The target is a DUF7000 domain-containing protein from Eubacteriales.

Target sequence: MENDVQKSIEIYKEQLSYGYIRTAYLVLTRYVAELKSRFSAQYKTGNISFGYLDYTYFPFFNQYLRNQKLRFGVVLNHEKMQFELWLMGQNADVQRKYWEILKKSVWNGNRKEMPKYSILEIVLED

Starting binder sequence: DDDDDDEDDEEIILKILKMVYHIGKEVKAIFMFMLKKLKGGDDDDPEEELEKLLKKIDEEWNEFMN

The two are predicted to dock like this:
Amino acid sequence: MENDVQKSIEIYKEQLSYGYIRTAYLVLTRYVAELKSRFSAQYKTGNISFGYLDYTYFPFFNQYLRNQKLRFGVVLNHEKMQFELWLMGQNADVQRKYWEILKKSVWNGNRKEMPKYSILEIVLED
Amino acid sequence: DDDDDDEDDEEIILKILKMVYHIGKEVKAIFMFMLKKLKGGDDDDPEEELEKLLKKIDEEWNEFMN
Repeated sequence: MENDVQKSIEIYKEQLSYGYIRTAYLVLTRYVAELKSRFSAQYKTGNISFGYLDYTYFPFFNQYLRNQKLRFGVVLNHEKMQFELWLMGQNADVQRKYWEILKKSVWNGNRKEMPKYSILEIVLED
Repeated sequence: DDDDDDEDDEEIILKILKMVYHIGKEVKAIFMFMLKKLKGGDDDDPEEELEKLLKKIDEEWNEFMN
């Protein structure tokens, strides 16, 4: 059982030594940075959260969204290798409120349950 | 803007949906620009073409919201 952790570390070390993971990570995170840098000035963008090979993203909002206690995020989903748009509330009550309204939208992909960290997740590009 | 807008949930949702549409067009434009740079290395002012497209998308958005 501890051997599975040991194997994971050895695989990680070996794959890093080839350079492919580092190159992919740099390119993928640069895509996120490029999106942020060219993003419409109508929005305020937050800092990029790079994650640990799960989600690399930045939040953004305008005054209207701020007043509704909402924000968007452009998210690179490393597992699915796709860009997503997340709508997020500042707290669970806001998220539940908008989930009840939006849950049948075509953008929701027929989800029956609210996502753990968001109200709405939309695939932008892959 | 905010004058006497008795914004119910449906009006808020419509504005959110319009934002999603606008954001989708912006992200797609930027992504296609990045693919062109990666793929071809073409230097016929792809930067200027992107800026013109983004400006047009933002103008459509502003007209749509106003």

All structures and binding effects described here are computed predictions, not laboratory measurements.

## Variant 1

If you try Leu54Asn+Asp58Gln in the binder, what predicted change in binding do you anticipate?

Result: A decline, so the starting design remains the running best. In the binder's second helix, Leu54 only grazes target Arg38, while Asp58 hydrogen bonds to target Ser40. Neither replacement keeps a steady contact. The lost hydrogen bond is a plausible cause, though the two mutations are not separated.

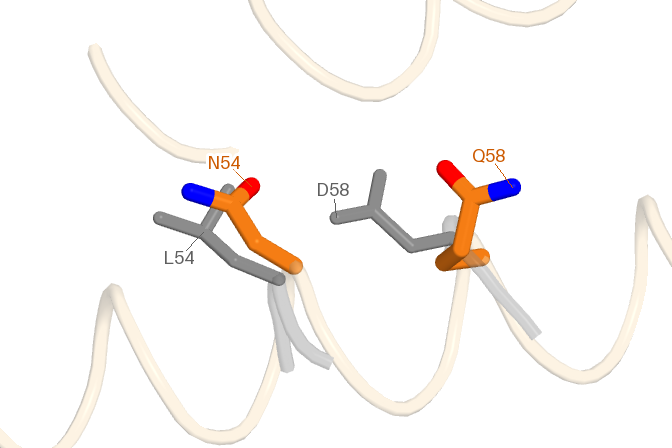
Leu54Asn+Asp58Gln, with old side chains in gray and new ones in orange; target residues, blue in close-ups, are too distant to appear here. Each close-up shows one of several predicted models, with close polar atoms joined by dashes; the text follows the consensus of the predictions, so the two can differ.

## Variant 2

Is Ile12His likely to harm binding?

Result: Yes, it is predicted to be harmful. Ile12, in the binder's first helix, rests against target Tyr98. With histidine there, the binder cannot be placed reliably on the target. A polar ring may be a poor substitute for this aliphatic contact.

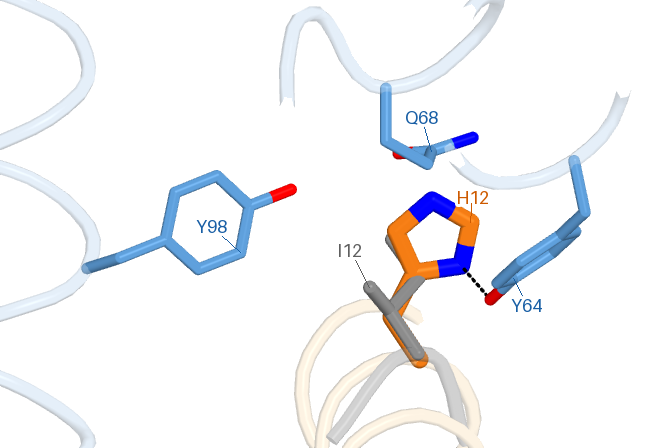
Ile12His with target Tyr64, Gln68 and Tyr98.

## Variant 3

Does Ile13Thr bring stronger predicted binding than that of the running best?

Result: No, the two are about level, and the mutation is not kept. Binder Ile13 touches target Ile101 and Leu102. The smaller threonine retains only Leu102, but neighboring binder Ile12 picks up Ile101, which may compensate.

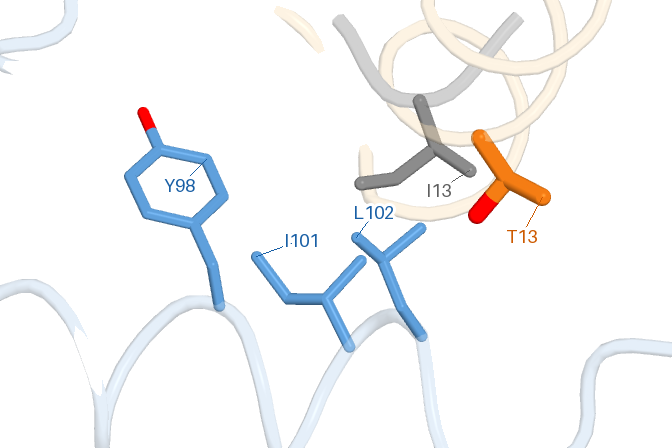
Ile13Thr with target Tyr98, Ile101 and Leu102.

## Variant 4

What do you expect Glu11Leu+Met19Gln to do to binding?

Result: A decline is predicted. Both sit in the first helix, where Glu11 has no lasting target contact and Met19 nestles against target Tyr64, Leu65 and Phe72. The variant has no dependable bound arrangement. Glutamine may fit that largely hydrophobic patch poorly, but Glu11Leu could also contribute.

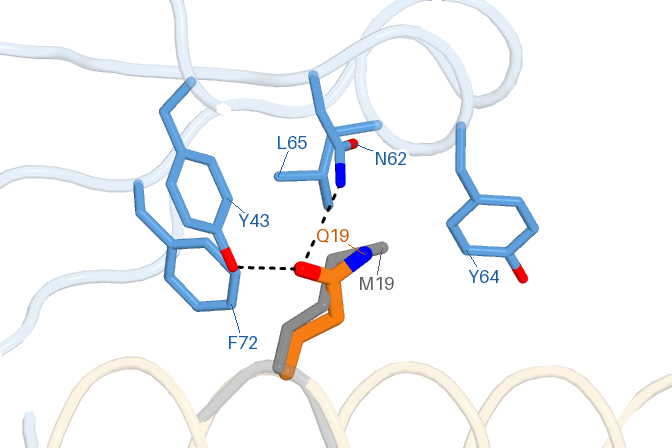
Met19Gln with target Tyr43, Asn62, Tyr64, Leu65 and Phe72.

## Variant 5

Is Leu17Thr+Met19His likely to be harmful to binding?

Result: No, it is predicted to help, and this becomes the running best. Binder Thr17 keeps leucine's contact with target Trp107 and adds a hydrogen bond to it. His19 preserves methionine's contacts with target Tyr64, Leu65 and Phe72, reaches Tyr43, and hydrogen bonds to Asn62.

Both appear to add polar bonding without sacrificing packing, although the second helix loses its hydrogen bonds to target Gln42. Histidine's ring may suit these aromatic surroundings better than glutamine's flexible chain, but neither mutation can be credited alone.

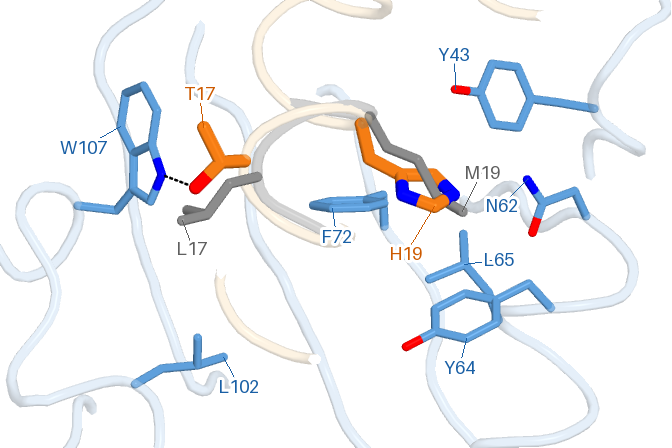
Leu17Thr+Met19His with target Tyr43, Asn62, Tyr64, Leu65, Phe72 and Trp107.

## Variant 6

Does Tyr21Phe give stronger binding than the running best?

Result: No, predicted binding is comparable, so tyrosine stays. Binder Tyr21, in the first helix, has no steady partner here, whereas phenylalanine leans on target Trp107. Elsewhere, a salt bridge from binder Lys37 to target Glu34 disappears, possibly offsetting the gain.

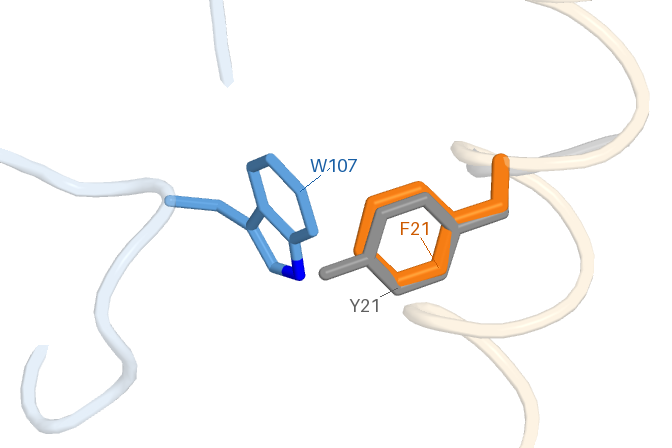
Tyr21Phe with target Trp107.

## Variant 7

If you try Asp9Asn+Tyr21Phe, what outcome do you anticipate?

Result: Essentially no predicted change, and neither mutation is kept. Early in the first helix, Asn9 touches target Ile101 just as aspartate does, and Phe21 again meets target Trp107. Since Tyr21Phe alone is neutral, the charge at binder position 9 seems dispensable.

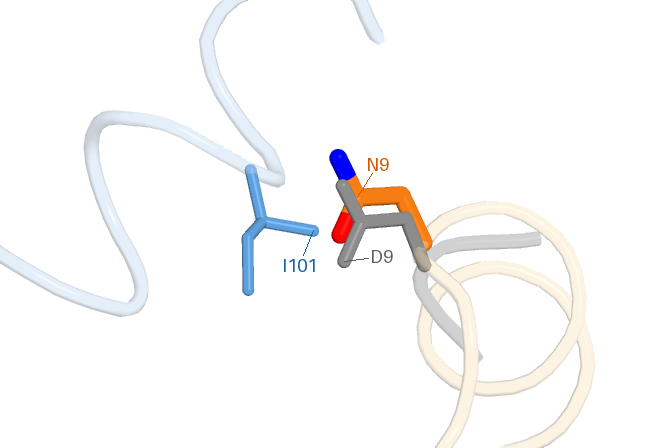
Asp9Asn with target Ile101.

## Variant 8

Is Ile23Trp+Glu47Gln likely to hurt binding?

Result: Yes, the predicted harm is large. Binder Ile23, midway along the first helix, sits among target Tyr43, Phe60, Phe72 and Leu85. Glu47, in the second helix, forms a salt bridge with target Arg38. No trustworthy complex emerges for the variant. Tryptophan probably overfills the pocket, and neutral glutamine cannot form the salt bridge, so either could be responsible.

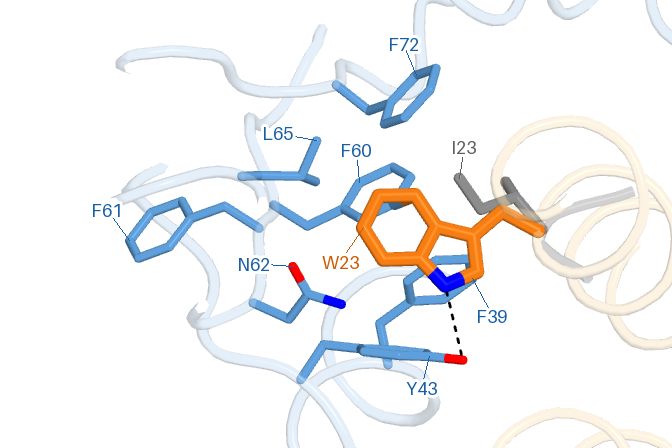
Ile23Trp with target Phe39, Tyr43, Phe60, Leu65 and Phe72.

## Variant 9

Does Asp1Trp+Lys15Phe strengthen binding relative to the running best?

Result: No, predicted binding weakens sharply. Asp1, at the binder's N-terminus, makes no steady target contact, while Lys15 in the first helix lies along target Tyr64. The variant's placement on the target is uncertain. A rigid ring may fit beside Tyr64 less well than lysine's flexible chain, but the contacts do not settle the cause.

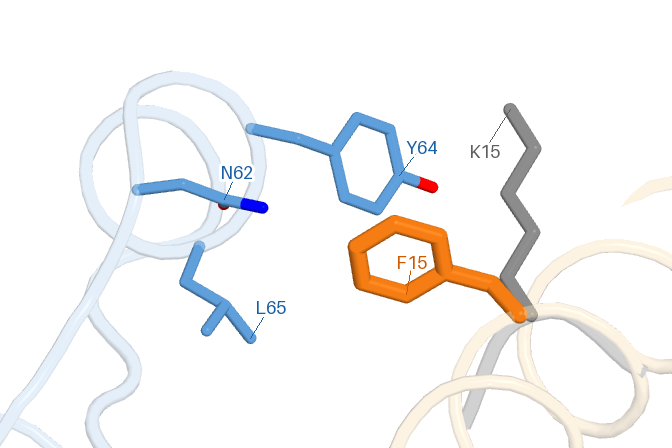
Lys15Phe with target Asn62, Tyr64 and Leu65.

## Variant 10

What outcome for binding do you anticipate from Glu26Val?

Result: A predicted improvement, giving a new running best. Binder Glu26, in the first helix, touches target Ser40. Valine keeps that contact and adds Phe39 in the same target loop, while binder Leu50 loses touch with target Arg38. A compact, uncharged side chain probably suits the phenyl ring better than a carboxylate does.

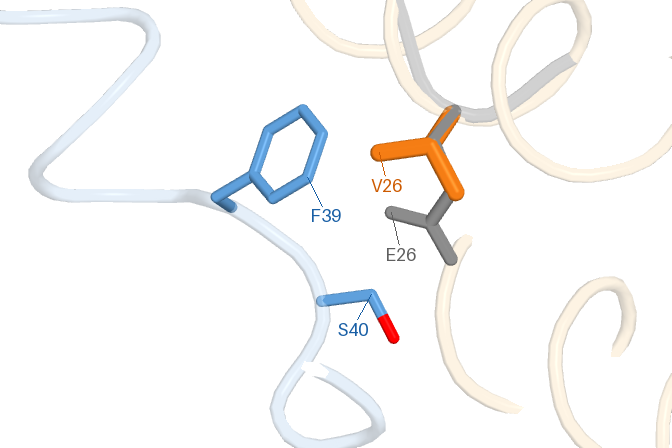
Glu26Val with target Phe39 and Ser40.

## Variant 11

Is Phe31Lys+Met34Phe likely to harm binding?

Result: No, it is predicted to be beneficial, and both mutations are carried forward. Late in the binder's first helix, Phe31 contacts target Leu35 and Phe83, and lysine retains only Phe83. Binder Phe34 keeps methionine's contacts with target Tyr31, Glu34 and Leu35 and adds Arg38. The broad ring may cover this target helix better, though the gain belongs to the pair.

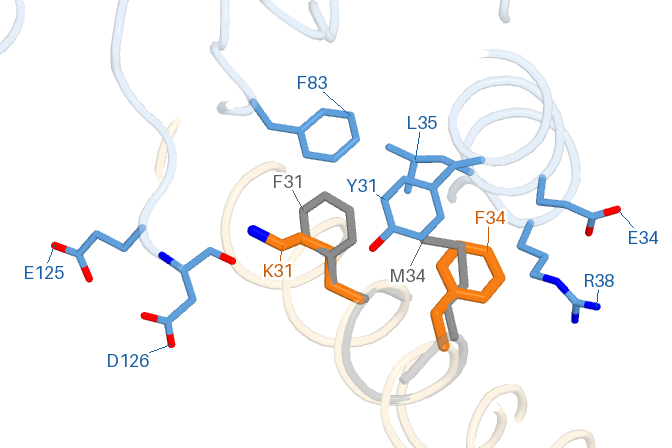
Phe31Lys+Met34Phe with target Tyr31, Glu34, Leu35, Arg38, Phe83, Glu125 and Asp126.

## Variant 12

Does Thr17Ser+Lys31Phe bring stronger binding than the running best?

Result: No, binding is predicted to weaken. Binder Ser17 still touches and hydrogen bonds to target Trp107, but lacks threonine's methyl group. Restored Phe31 contacts target Leu35 and Glu125 as well as Phe83, yet binder Phe34 loses target Arg38. The neighboring rings may compete for space, or the methyl may matter; the pair leaves this open.

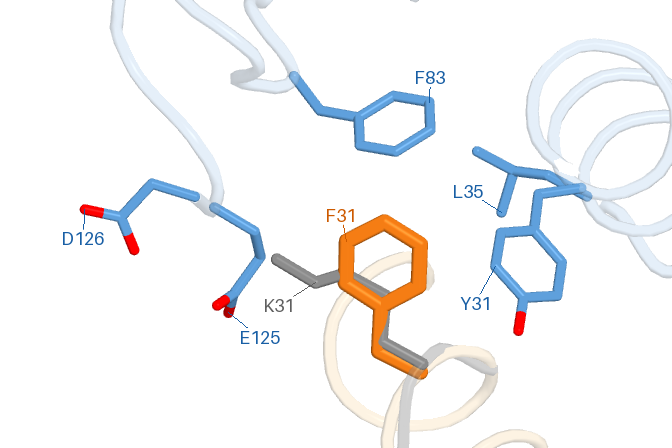
Lys31Phe with target Tyr31, Leu35, Phe83, Glu125 and Asp126.

## Variant 13

If you try Ile13Glu, what do you expect for binding?

Result: Essentially no predicted change, so isoleucine stays. Glutamate keeps the contacts that binder Ile13 now makes with target Leu102 and Ser105. Binder Asp9 loses a salt bridge to target Lys104, while binder Lys31 gains one to target Asp126. With threonine also tolerated, position 13 seems undemanding.

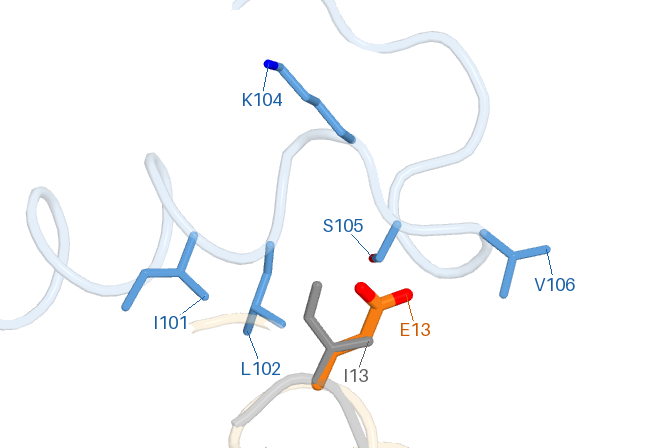
Ile13Glu with target Ile101, Leu102, Lys104 and Ser105.

## Variant 14

Is Lys37Arg likely to be detrimental?

Result: No, it is predicted to be neutral and is not adopted. Binder Lys37, late in the first helix, lies near the similarly charged target Arg38. Arginine adds a salt bridge to target Glu34 but remains close to Arg38, and binder Phe34 loses its Arg38 contact. These effects may cancel.

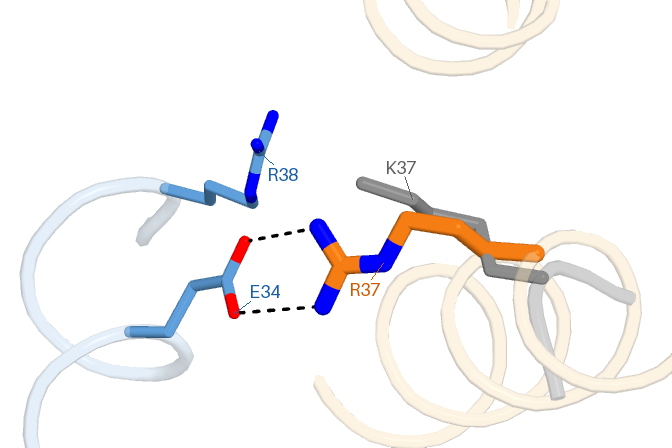
Lys37Arg with target Glu34 and Arg38.

## Variant 15

Does Ile30Phe improve on the binding of the running best?

Result: No, predicted binding weakens. Binder Ile30, in the first helix, fits against target Leu35, Arg38 and Phe39. Phenylalanine loses Phe39, and contacts shift along the helix: binder Ile23 gains Phe39 but loses target Phe72, and Val26 loses target Ser40. The bulkier ring probably disturbs how the helix sits.

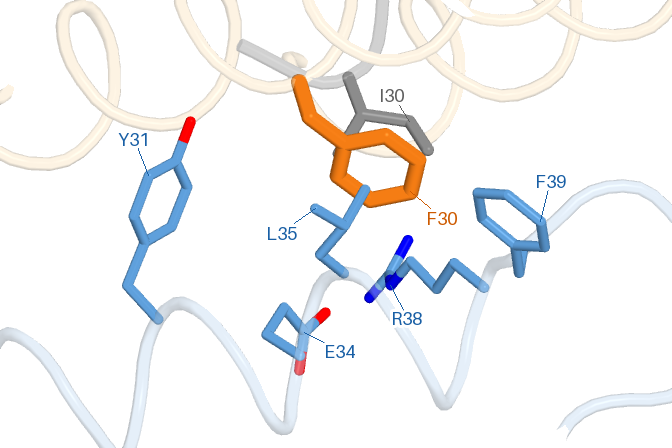
Ile30Phe with target Leu35, Arg38 and Phe39.

## Variant 16

What outcome do you anticipate from Asp58Asn?

Result: A predicted decline. Binder Asn58 still touches target Gln42 but loses aspartate's hydrogen bond to Ser40. Binder Phe33 and Phe34 also lose target Arg38, although binder Glu51 gains a salt bridge to it. Since Gln58 also lacks the Ser40 bond, the carboxylate, a stronger acceptor than an amide, seems important.

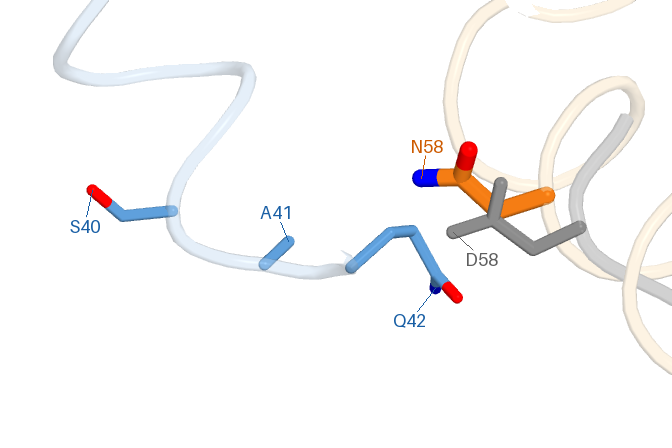
Asp58Asn with target Ser40, Ala41 and Gln42.

## Variant 17

Is Asp9Glu+Val26Thr likely to harm binding?

Result: No, it is predicted to be neutral, and the running best stands. Binder Glu9 preserves aspartate's contact with target Ile101 and its salt bridge to Lys104. Thr26 keeps target Phe39 but loses Ser40. Threonine resembles valine in shape, suggesting that compact branching matters more here than being entirely nonpolar.

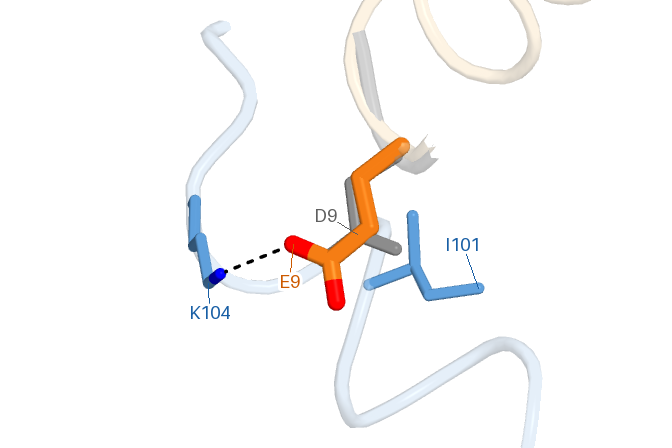
Asp9Glu with target Ile101 and Lys104.

## The overall best

The best design is variant 11, carrying Leu17Thr+Met19His+Glu26Val+Phe31Lys+Met34Phe. It is predicted to bind far better than the starting design, with a confidently modelled interface.

Final binder sequence: DDDDDDEDDEEIILKITKHVYHIGKVVKAIKMFFLKKLKGGDDDDPEEELEKLLKKIDEEWNEFMN

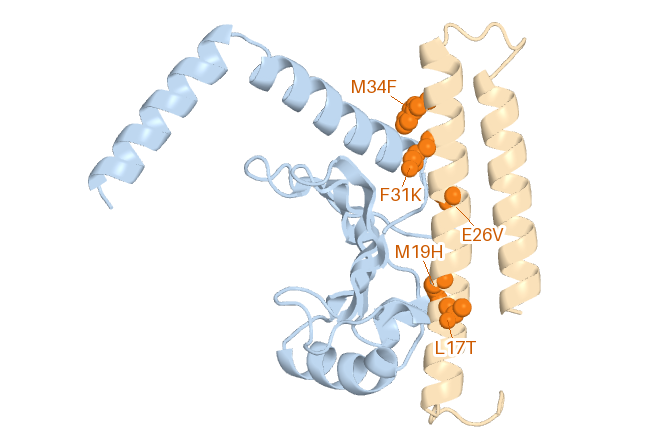
The final complex, with the target pale blue, the binder pale orange and the mutated side chains as orange spheres.

## What this target wants

The predictions favor a long first helix with aliphatic side chains at its core: binder Val20 and Ile23 against target Phe72 and Leu85, and Ile30 against target Leu35, Arg38 and Phe39. Binder Ile12 and Ile16 extend this surface toward target Tyr98 and Leu102.

Alongside that core, they favor residues that both pack and hydrogen bond: binder Thr17 at target Trp107, and His19 at target Asn62 and Tyr64. Position 26 suits a small branched residue beside target Phe39. Binder Phe34 covers the target helix around Tyr31 and Arg38, in combination with binder Lys31. On the second helix, keep Asp58 for target Ser40. Retaining Glu47 for target Arg38 and Lys15 for target Tyr64 is prudent, though neither is tested alone.

Binder positions 9, 13, 21 and 37 tolerate the substitutions tried without predicted gain. The predictions argue against histidine at 12, phenylalanine at 30 and an amide at 58. Less certainly, since each comes with another mutation, they disfavor phenylalanine at 15, glutamine at 19 and tryptophan at 23.